User: The target is a bacterial type II toxin-antitoxin system RelE/ParE family toxin.

Target sequence: MPLNYLKSYDRLFRKLTSPQQENAVKAIDALIEFINTGKKPQGLGLKKVRSDYWEIRLSVKNRIIFEFKSDIINFAFVGSHNEVKKFLKGKD

Starting nanobody, numbered sequentially along the chain: QLQLVESGGGLVQAGGSLRLSCTASGRTILMGWFRQGPGKEREFVALIQSDGRGTYYADSVKGRFTISRDNAKNTLYLQMNSLKSEDTAVYYCAAFGSSDDDDEVQLYWGKGTRVTVSS

Predicted complex (target, then binder):
């Protein structure tokens, strides 16, 4: 699975606490396992939120946003629900 | 509930080709094929977004298999070329649809179609 981490994601990831960073890695691993096996892990929270953008759950309050396009997953954003809404506002 | 009906499996010689079909009874966001070989766990084969925005293939089938769909018929296809004995498996159609309550993706499976590749 070709994965790409955009600069926007890397910048936001670095601002996360160490436990949040670990949870982000686990959430991404769970997404990849789901795609590779078809077995949906508990709490993944996968949703399509725009034409090219998808969301998975990091925690109760935080989400990871990725773009799935041309056989590549591009991780684009990590943040709170409200921050995600702002990020997505121009992505129609 | 979303229903998936596969067809097109059978016995084929190594190097041959088969085309699998899967018809869905309702809306999907993402569809794909998985397979389970003898004594193995189910594994991913190919995936296609329902809006045509992308496909993804397992490395073991890239270049040999082609996933496509006909949205008018709500039908998913897998064209399998250059078949190898390692491709012998039950092939399952899978569909990823949103739930009614929270738009979270749910996973639906077909019954499977058997493909046997003889050496």
């Amino acid at each position: 699975m070709p994965l790409n981490y955009l600069k926007s994601y890397d910048r936001l990831f670095r601002k996360l606490t160490s436990p949040q960073q670990e949870n982000a890695v686990k959430a991404i691993d769970a997404l990849i396992e789901f795609i590779n096996t078809g077995k949906k892990p508990q709490g993944l929270g996968l949703k399509k939120v725009r034409s090219d953008y998808w969301e998975i759950r990091l925690s109760v309050k935080n989400r990871i946003i990725f773009e799935f396009k041309s056989d590549i997953i591009n991780f684009a954003f990590v943040g709170s629900h409200n921050e995600v809404k702002k990020f997505l506002k121009g992505k129609d | 509930q979303l229903q998936l009906v596969e067809s097109g499996g059978g016995l084929v010689q190594a190097g041959g080709s088969l085309r699998l079909s899967c018809t869905a009874s309702g809306r999907t966001i993402l569809m794909g094929w998985f397979r389970q070989g003898p004594g193995k766990e189910r594994e991913f084969v190919a995936l296609i977004q329902s809006d045509g925005r992308g496909t993804y293939y397992a490395d073991s089938v890239k270049g040999r298999f082609t996933i496509s769909r006909d949205n008018a018929k709500n039908t998913l296809y897998l064209q399998m070329n250059s078949l190898k004995s390692e491709d012998t498996a039950v092939y399952y159609c899978a569909a990823f649809g949103s739930s009614d309550d929270d738009d979270e993706v749910q996973l639906y499976w077909g019954k499977g179609t058997r493909v046997t590749v003889s050496s």

All structures and outcomes here are predicted, not measured, and real binding may differ.

What does Asp51Trp + Val105Glu do to the binder?

Advisor: The starting nanobody has no reliable placement on the target, so neither residue has known contacts. Predicted binding is reduced. The variant is just as hard to place, leaving no structural explanation.

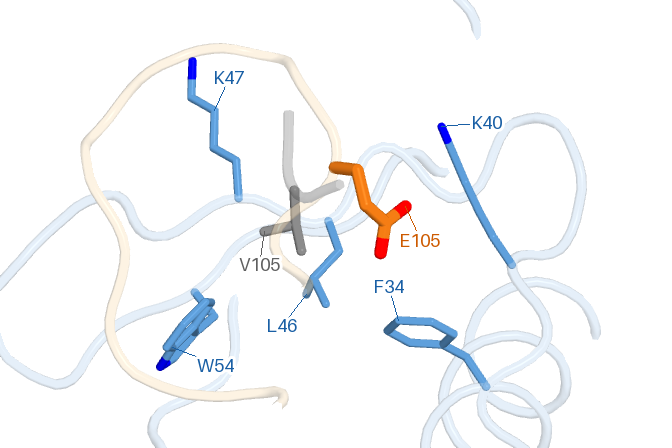
Val105Glu, with the old side chain gray, the new one orange, and target Phe34, Lys40, Leu46, Lys47 and Trp54 blue. Each close-up shows one of several predicted models, with close polar atoms joined by dashes; the text goes by what most predictions agree on, which may be fewer bonds.

User: With the start still as the template, what about Tyr56Glu + Gln106Glu?

Advisor: These residues also lack defined partners. The variant comes out behind in the prediction, and its position is too uncertain to say why.

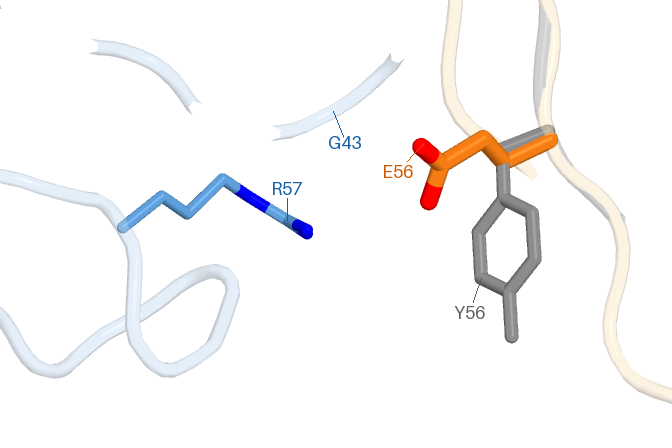
Tyr56Glu near target Gly43 and Arg57, with the old binder laid onto the new pose.

User: And Ser50Val + Asp103Gly?

Advisor: Neither has assignable contacts beforehand. Predicted binding is improved, and this becomes the template. The binder now has a defined position, with Gly103 grazing target Leu46 and Lys47 and Val50 making no consistent contact. Glycine may help the loop fit by adding flexibility or removing a charge, but neither mutation is tested alone.

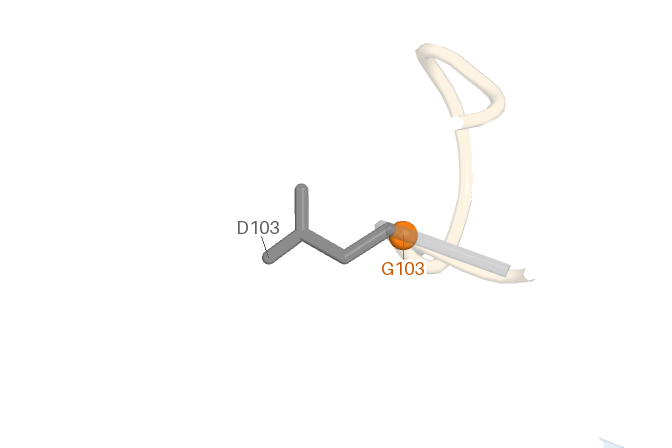
Asp103Gly, with no target residue close enough to draw.

User: What happens with Thr55Ser?

Advisor: Thr55 only brushes target Asp71. Predicted binding is essentially unchanged, and the template keeps threonine. Serine makes the same faint contact, so the methyl group seems to matter little.

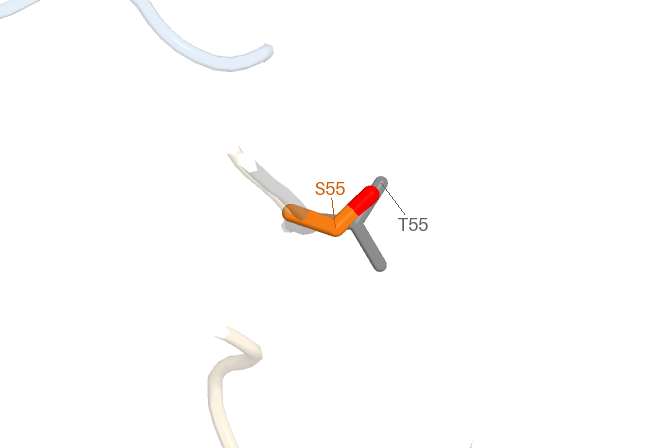
Thr55Ser, with no target residue within drawing range.

User: How does Tyr56Arg fare?

Advisor: Tyr56 lies against target Met1, Phe68 and Asp71. The mutation is predicted to weaken binding. Arginine keeps the Met1 contact and hydrogen bonds to the Asp71 backbone, but leaves Phe68, while binder Arg53 loses its bond to the backbone of target Ser51. An aromatic ring probably suits this largely nonpolar patch better.

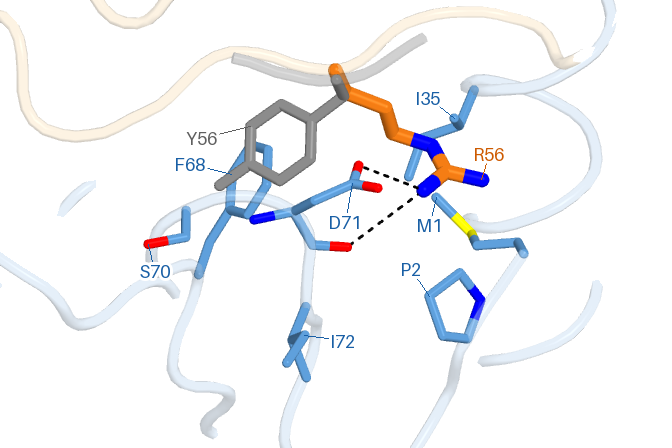
Tyr56Arg among target Met1, Pro2, Ile35, Phe68, Ser70, Asp71 and Ile72.

User: The next step is Gln49Ile. What follows?

Advisor: Gln49 rests on target Phe68 and hydrogen bonds to its backbone. Predicted binding is greatly reduced, and the binder can no longer be placed reliably. An isoleucine side chain cannot make that bond, which may matter in this template.

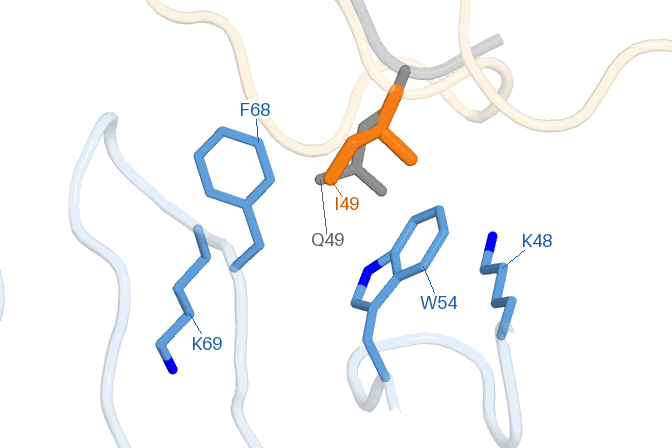
Gln49Ile with target Lys48, Trp54, Phe68 and Lys69.

User: What about Glu104Asp + Val105Tyr?

Advisor: Glu104 forms a salt bridge with target Lys40 and sits against Gly45, bonding to its backbone. Val105 contacts target Leu46 and uses its own backbone to hydrogen bond with Lys40 and Leu46. The variant is a far poorer predicted binder, with no settled position. Aspartate may be too short or tyrosine too bulky, but their effects cannot be separated.

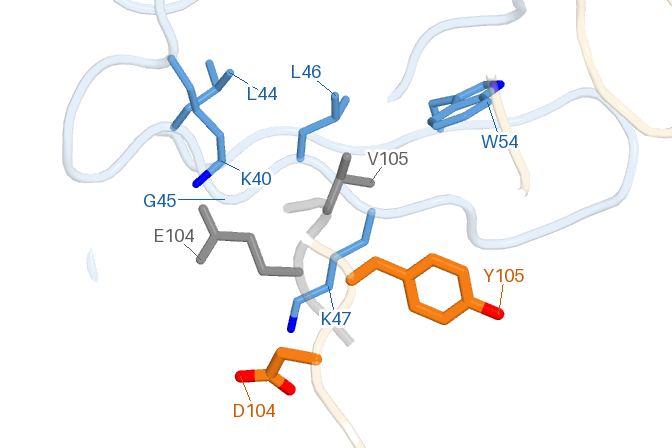
Glu104Asp + Val105Tyr laid onto the earlier pose, with target Lys40, Leu44, Gly45, Leu46, Lys47 and Trp54.

User: And Ile29Tyr + Thr55Lys?

Advisor: Ile29 leans on target Trp54, and Thr55 skims target Asp71. The pair comes out behind in the prediction, and the docking becomes uncertain. Both replacements are larger, so crowding is possible, though no contacts confirm it.

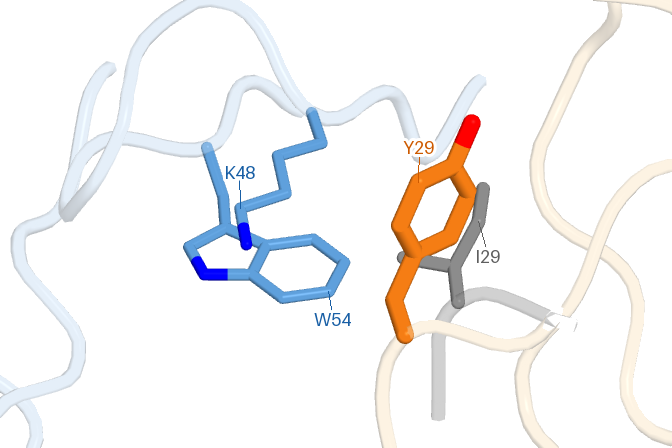
Ile29Tyr beside target Lys48 and Trp54.

User: What does Gln49Met do?

Advisor: It replaces the glutamine that contacts and hydrogen bonds to target Phe68. Predicted binding is reduced, again without a dependable placement. Methionine is flexible and unbranched, so in this template the missing polar group is a likelier cause than shape alone.

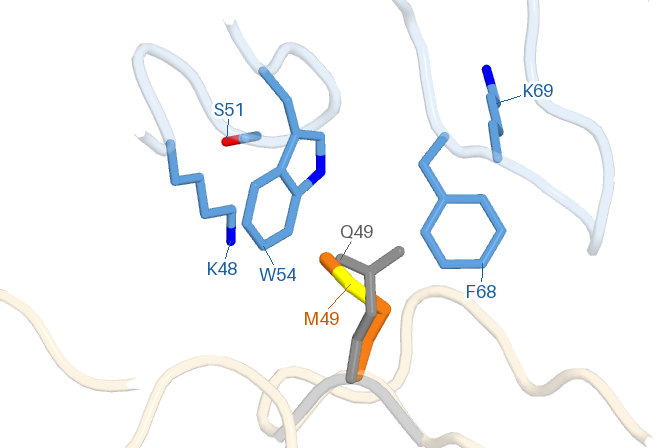
Gln49Met with target Lys48, Ser51, Trp54, Phe68 and Lys69.

User: How about Arg53Gly + Tyr56Phe + Glu104Arg?

Advisor: Arg53 hydrogen bonds to target Ser51 and pairs with Asp52. Tyr56 covers target Met1, Phe68 and Asp71, and Glu104 holds target Lys40 and Gly45. The modelled interface deteriorates. Phe56 keeps the ring's contacts and adds target Ile72, and Val105 reaches target Lys47. However, Gly53 hardly meets the target, and Arg104 sits near the like charge of target Arg57. The lost salt bridges probably outweigh the added packing.

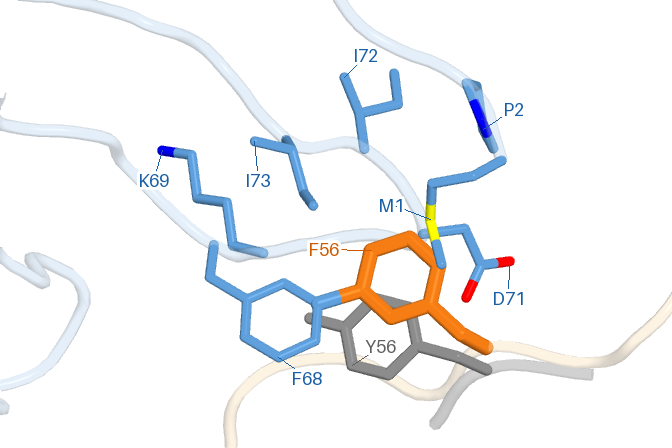
Tyr56Phe among target Met1, Pro2, Phe68, Lys69, Asp71, Ile72 and Ile73.

User: What comes of Leu107Val?

Advisor: Leu107 sits against target Phe34 and Gly38. The mutation is predicted to strengthen binding and joins the template. Valine retains only the contact with target Phe34. A compact side chain may fit more easily, but the contacts alone do not explain the gain.

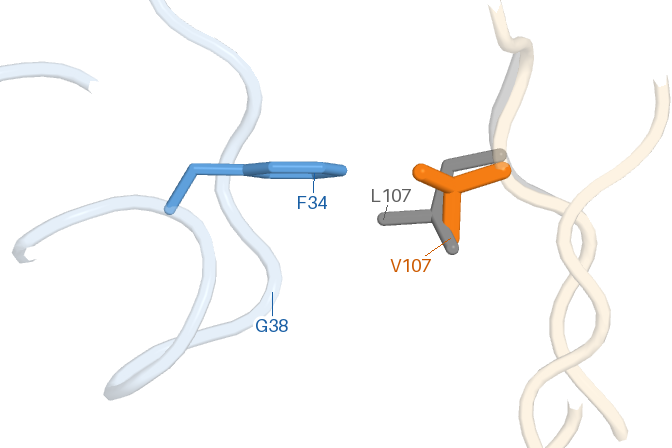
Leu107Val beside target Phe34 and Gly38.

User: And Thr28Ala + Ile29Leu?

Advisor: Thr28 has no regular partner, while Ile29 touches target Trp54. This is a better predicted binder, and both mutations are carried forward. Leu29 spans target Lys48 and Trp54, Val105 gains contact with target Phe34, and Ala28 stays uninvolved. Leucine's different branching may fit this surface better, although alanine could contribute through loop shape.

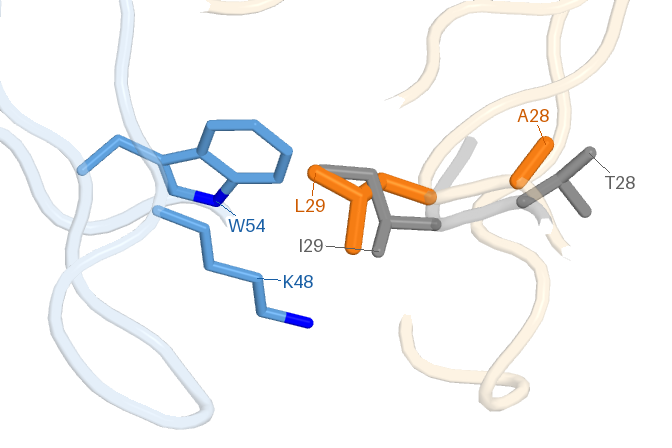
Thr28Ala + Ile29Leu with target Lys48 and Trp54.

User: What happens with Gln49Ile + Gly54Ile?

Advisor: Gln49 bonds to the backbone of target Phe68, and Gly54 makes no lasting contact. The variant comes out far behind in the prediction and loses its defined position. Removing the hydrogen bond while adding bulk to a nearby loop may be responsible.

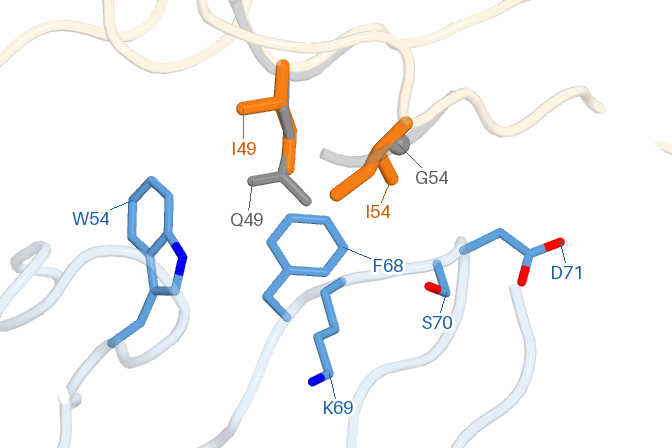
Gln49Ile + Gly54Ile laid onto the earlier pose, with target Trp54, Phe68, Lys69, Ser70 and Asp71.

User: What about Thr55Pro + Gly103Arg?

Advisor: Both make only glancing contacts, Thr55 with target Asp71 and Gly103 with target Leu46 and Lys47. Predicted binding is sharply reduced. The new residues remain peripheral, but binder Arg53 loses packing and a hydrogen bond with target Ser51, plus a backbone bond with target Ser70. Adding proline and removing glycine both restrict the backbone, so altered loop shape is a plausible cause.

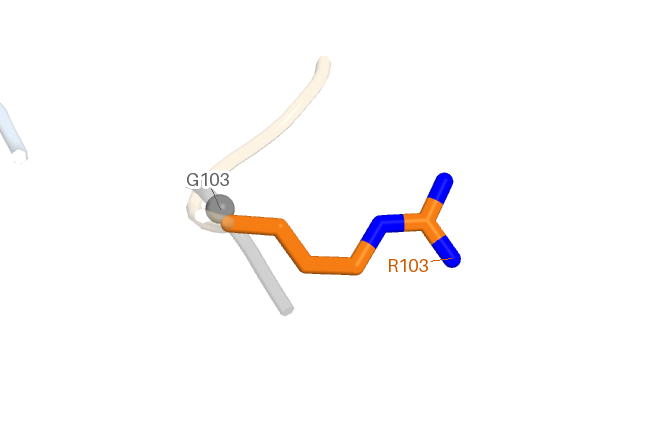
Gly103Arg, with no target residue near enough to show.

User: How does Arg53Asn + Glu104Tyr fare?

Advisor: Arg53 engages target Ser51, Asp52 and Ser70, though it lies near the like charge of Lys48. Glu104 holds target Lys40 and Gly45. The result is a poorer predicted binder. Asn53 uses its backbone to bond with target Asp52 and Ser70, and Tyr104 rests on target Lys47, but neither forms a salt bridge. Binder Asp51 also loses its bridge to target Lys48. New hydrogen bonds from Gln49 to target Asp52 and Trp54 apparently do not compensate.

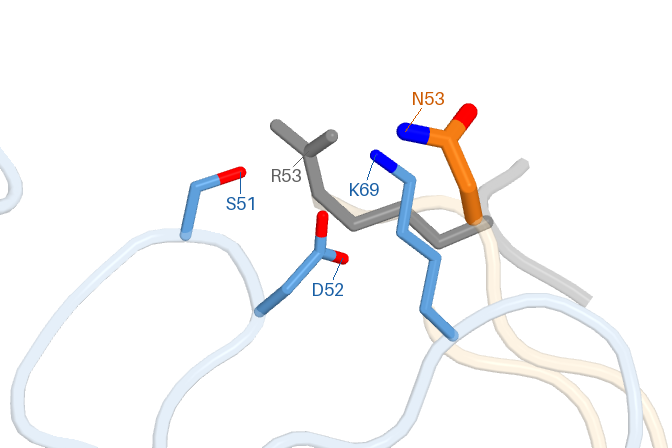
Arg53Asn with target Ser51, Asp52 and Lys69.

User: And Arg53Gly + Gln106Glu + Val107Thr?

Advisor: Arg53 has the same network, Gln106 grazes target Lys40, and Val107 contacts target Phe34. The modelled interface deteriorates. Gly53 and Thr107 make only faint contacts, Glu106 finds no steady partner, and the bridge from binder Asp51 to target Lys48 disappears. Losing either arginine's bonds or valine's nonpolar packing could account for it.

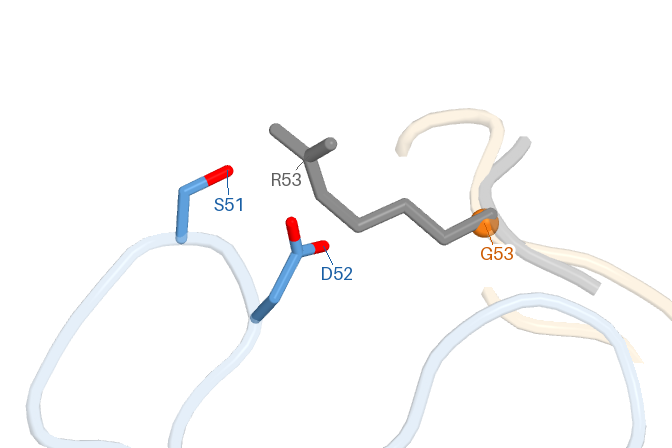
Arg53Gly beside target Ser51 and Asp52.

User: What does Tyr56Arg + Phe96Tyr + Glu104Lys do?

Advisor: Tyr56 covers target Met1, Phe68 and Asp71, Phe96 meets target Phe34, and Glu104 pairs with target Lys40. This step is predicted to weaken binding greatly, and no trustworthy placement remains. Lys104 would face a positive partner, and Tyr56Arg was already unfavorable alone. The part played by Tyr96 is unknown.

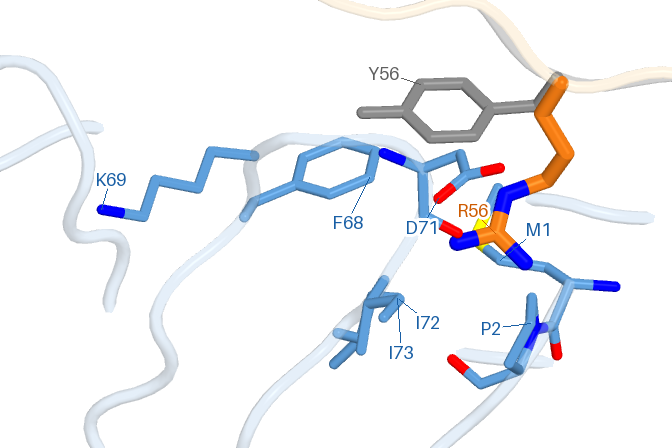
Tyr56Arg laid onto the earlier pose, with target Met1, Pro2, Phe68, Lys69, Asp71, Ile72 and Ile73.

User: What about Gly54Ile alone?

Advisor: Gly54 has no stable target contact. Predicted binding is reduced. Isoleucine reaches target Phe68, Lys69 and Ser70, and Tyr56 gains bonds to the backbone of target Lys69 and Ile72. Yet Gln49 and Arg53 lose their bonds to the backbone of target Phe68 and Ser51, respectively, suggesting that the added bulk displaces its neighbors.

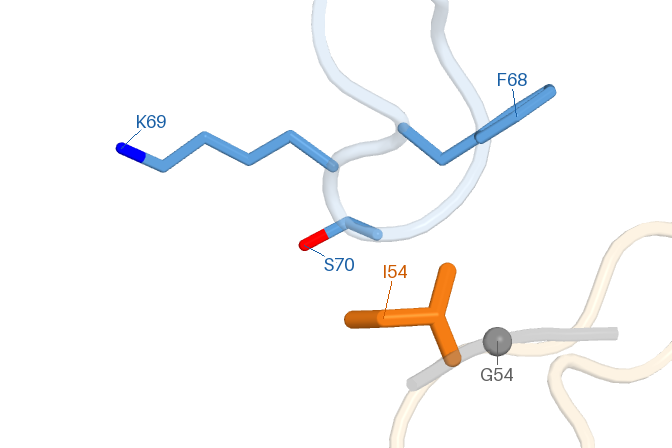
Gly54Ile against target Phe68, Lys69 and Ser70.

User: And Leu30Met + Gln49Ile + Gln106Glu?

Advisor: Leu30 lies on target Trp54 and Phe68, Gln49 bonds to that phenylalanine's backbone, and Gln106 brushes target Lys40. The modelled interface improves, making this the template. Met30 keeps leucine's partners, Ile49 rests on target Phe68, and Glu106 forms a salt bridge with target Lys40. Thr55 and Tyr56 gain bonds to the backbone of target Ser70 and Ile72, and binder Phe34 moves from target Gly38 to Asn36. Binder Phe44 loses its backbone bond with target Asn36, and binder Asp51 its bridge to target Lys48.

Gln49Ile and Gln106Glu both appeared in poorer variants earlier, so context seems to matter. A small shift of the binder may let the new bonds replace glutamine's, but no single mutation can take the credit.

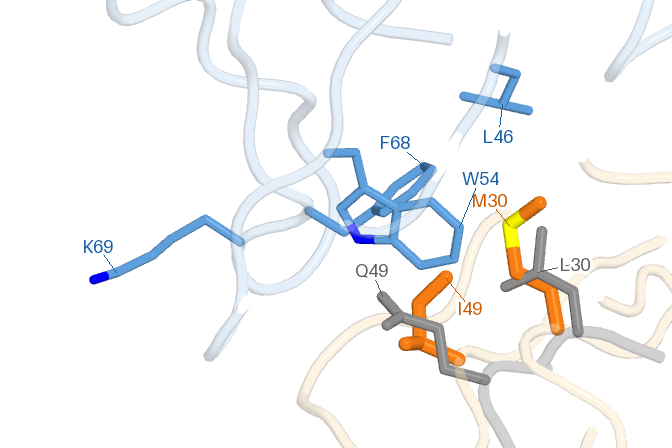
Leu30Met + Gln49Ile with target Leu46, Trp54, Phe68 and Lys69.

User: Which design is best overall, and what does this target want from a binder?

Advisor: The best carries Thr28Ala + Ile29Leu + Leu30Met + Gln49Ile + Ser50Val + Asp103Gly + Gln106Glu + Leu107Val. It is a far better predicted binder than the start, with a confidently modelled interface.

Its sequence: QLQLVESGGGLVQAGGSLRLSCTASGRALMMGWFRQGPGKEREFVALIIVDGRGTYYADSVKGRFTISRDNAKNTLYLQMNSLKSEDTAVYYCAAFGSSDDDGEVEVYWGKGTRVTVSS

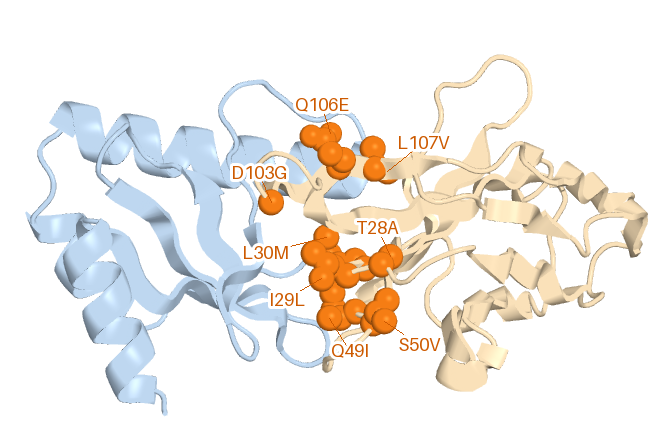
The whole final complex, with the target pale blue, the binder pale orange and side chains that differ from the start as orange spheres.

The predictions favor nonpolar side chains over the target's aromatic residues. Binder Leu29, Met30 and Ile49 together cover target Trp54 and Phe68, while binder Phe96, Val105 and a compact Val107 gather around target Phe34. An aromatic ring at binder position 56 suits target Met1 and Phe68, and tyrosine there also bonds to the target backbone. Binder Phe34, Phe44, Leu47 and Trp109 extend the contact across target Met1 and Asn36 to Gly38.

They also favor glutamates at binder positions 104 and, in the final setting, 106, both paired with target Lys40. The backbones of binder Thr55, Asp102 and Val105 add hydrogen bonds to target Ser70, Lys47 and Leu46, respectively.

In the binder, the predictions argue against arginine at 56 and isoleucine at 54. Variants that replace Arg53 or Glu104, or combine Pro55 with Arg103, also fall behind, though none of those changes is isolated. Removing glutamine's hydrogen bond at 49 is disfavored on its own, and isoleucine there comes out ahead only alongside Met30 and Glu106.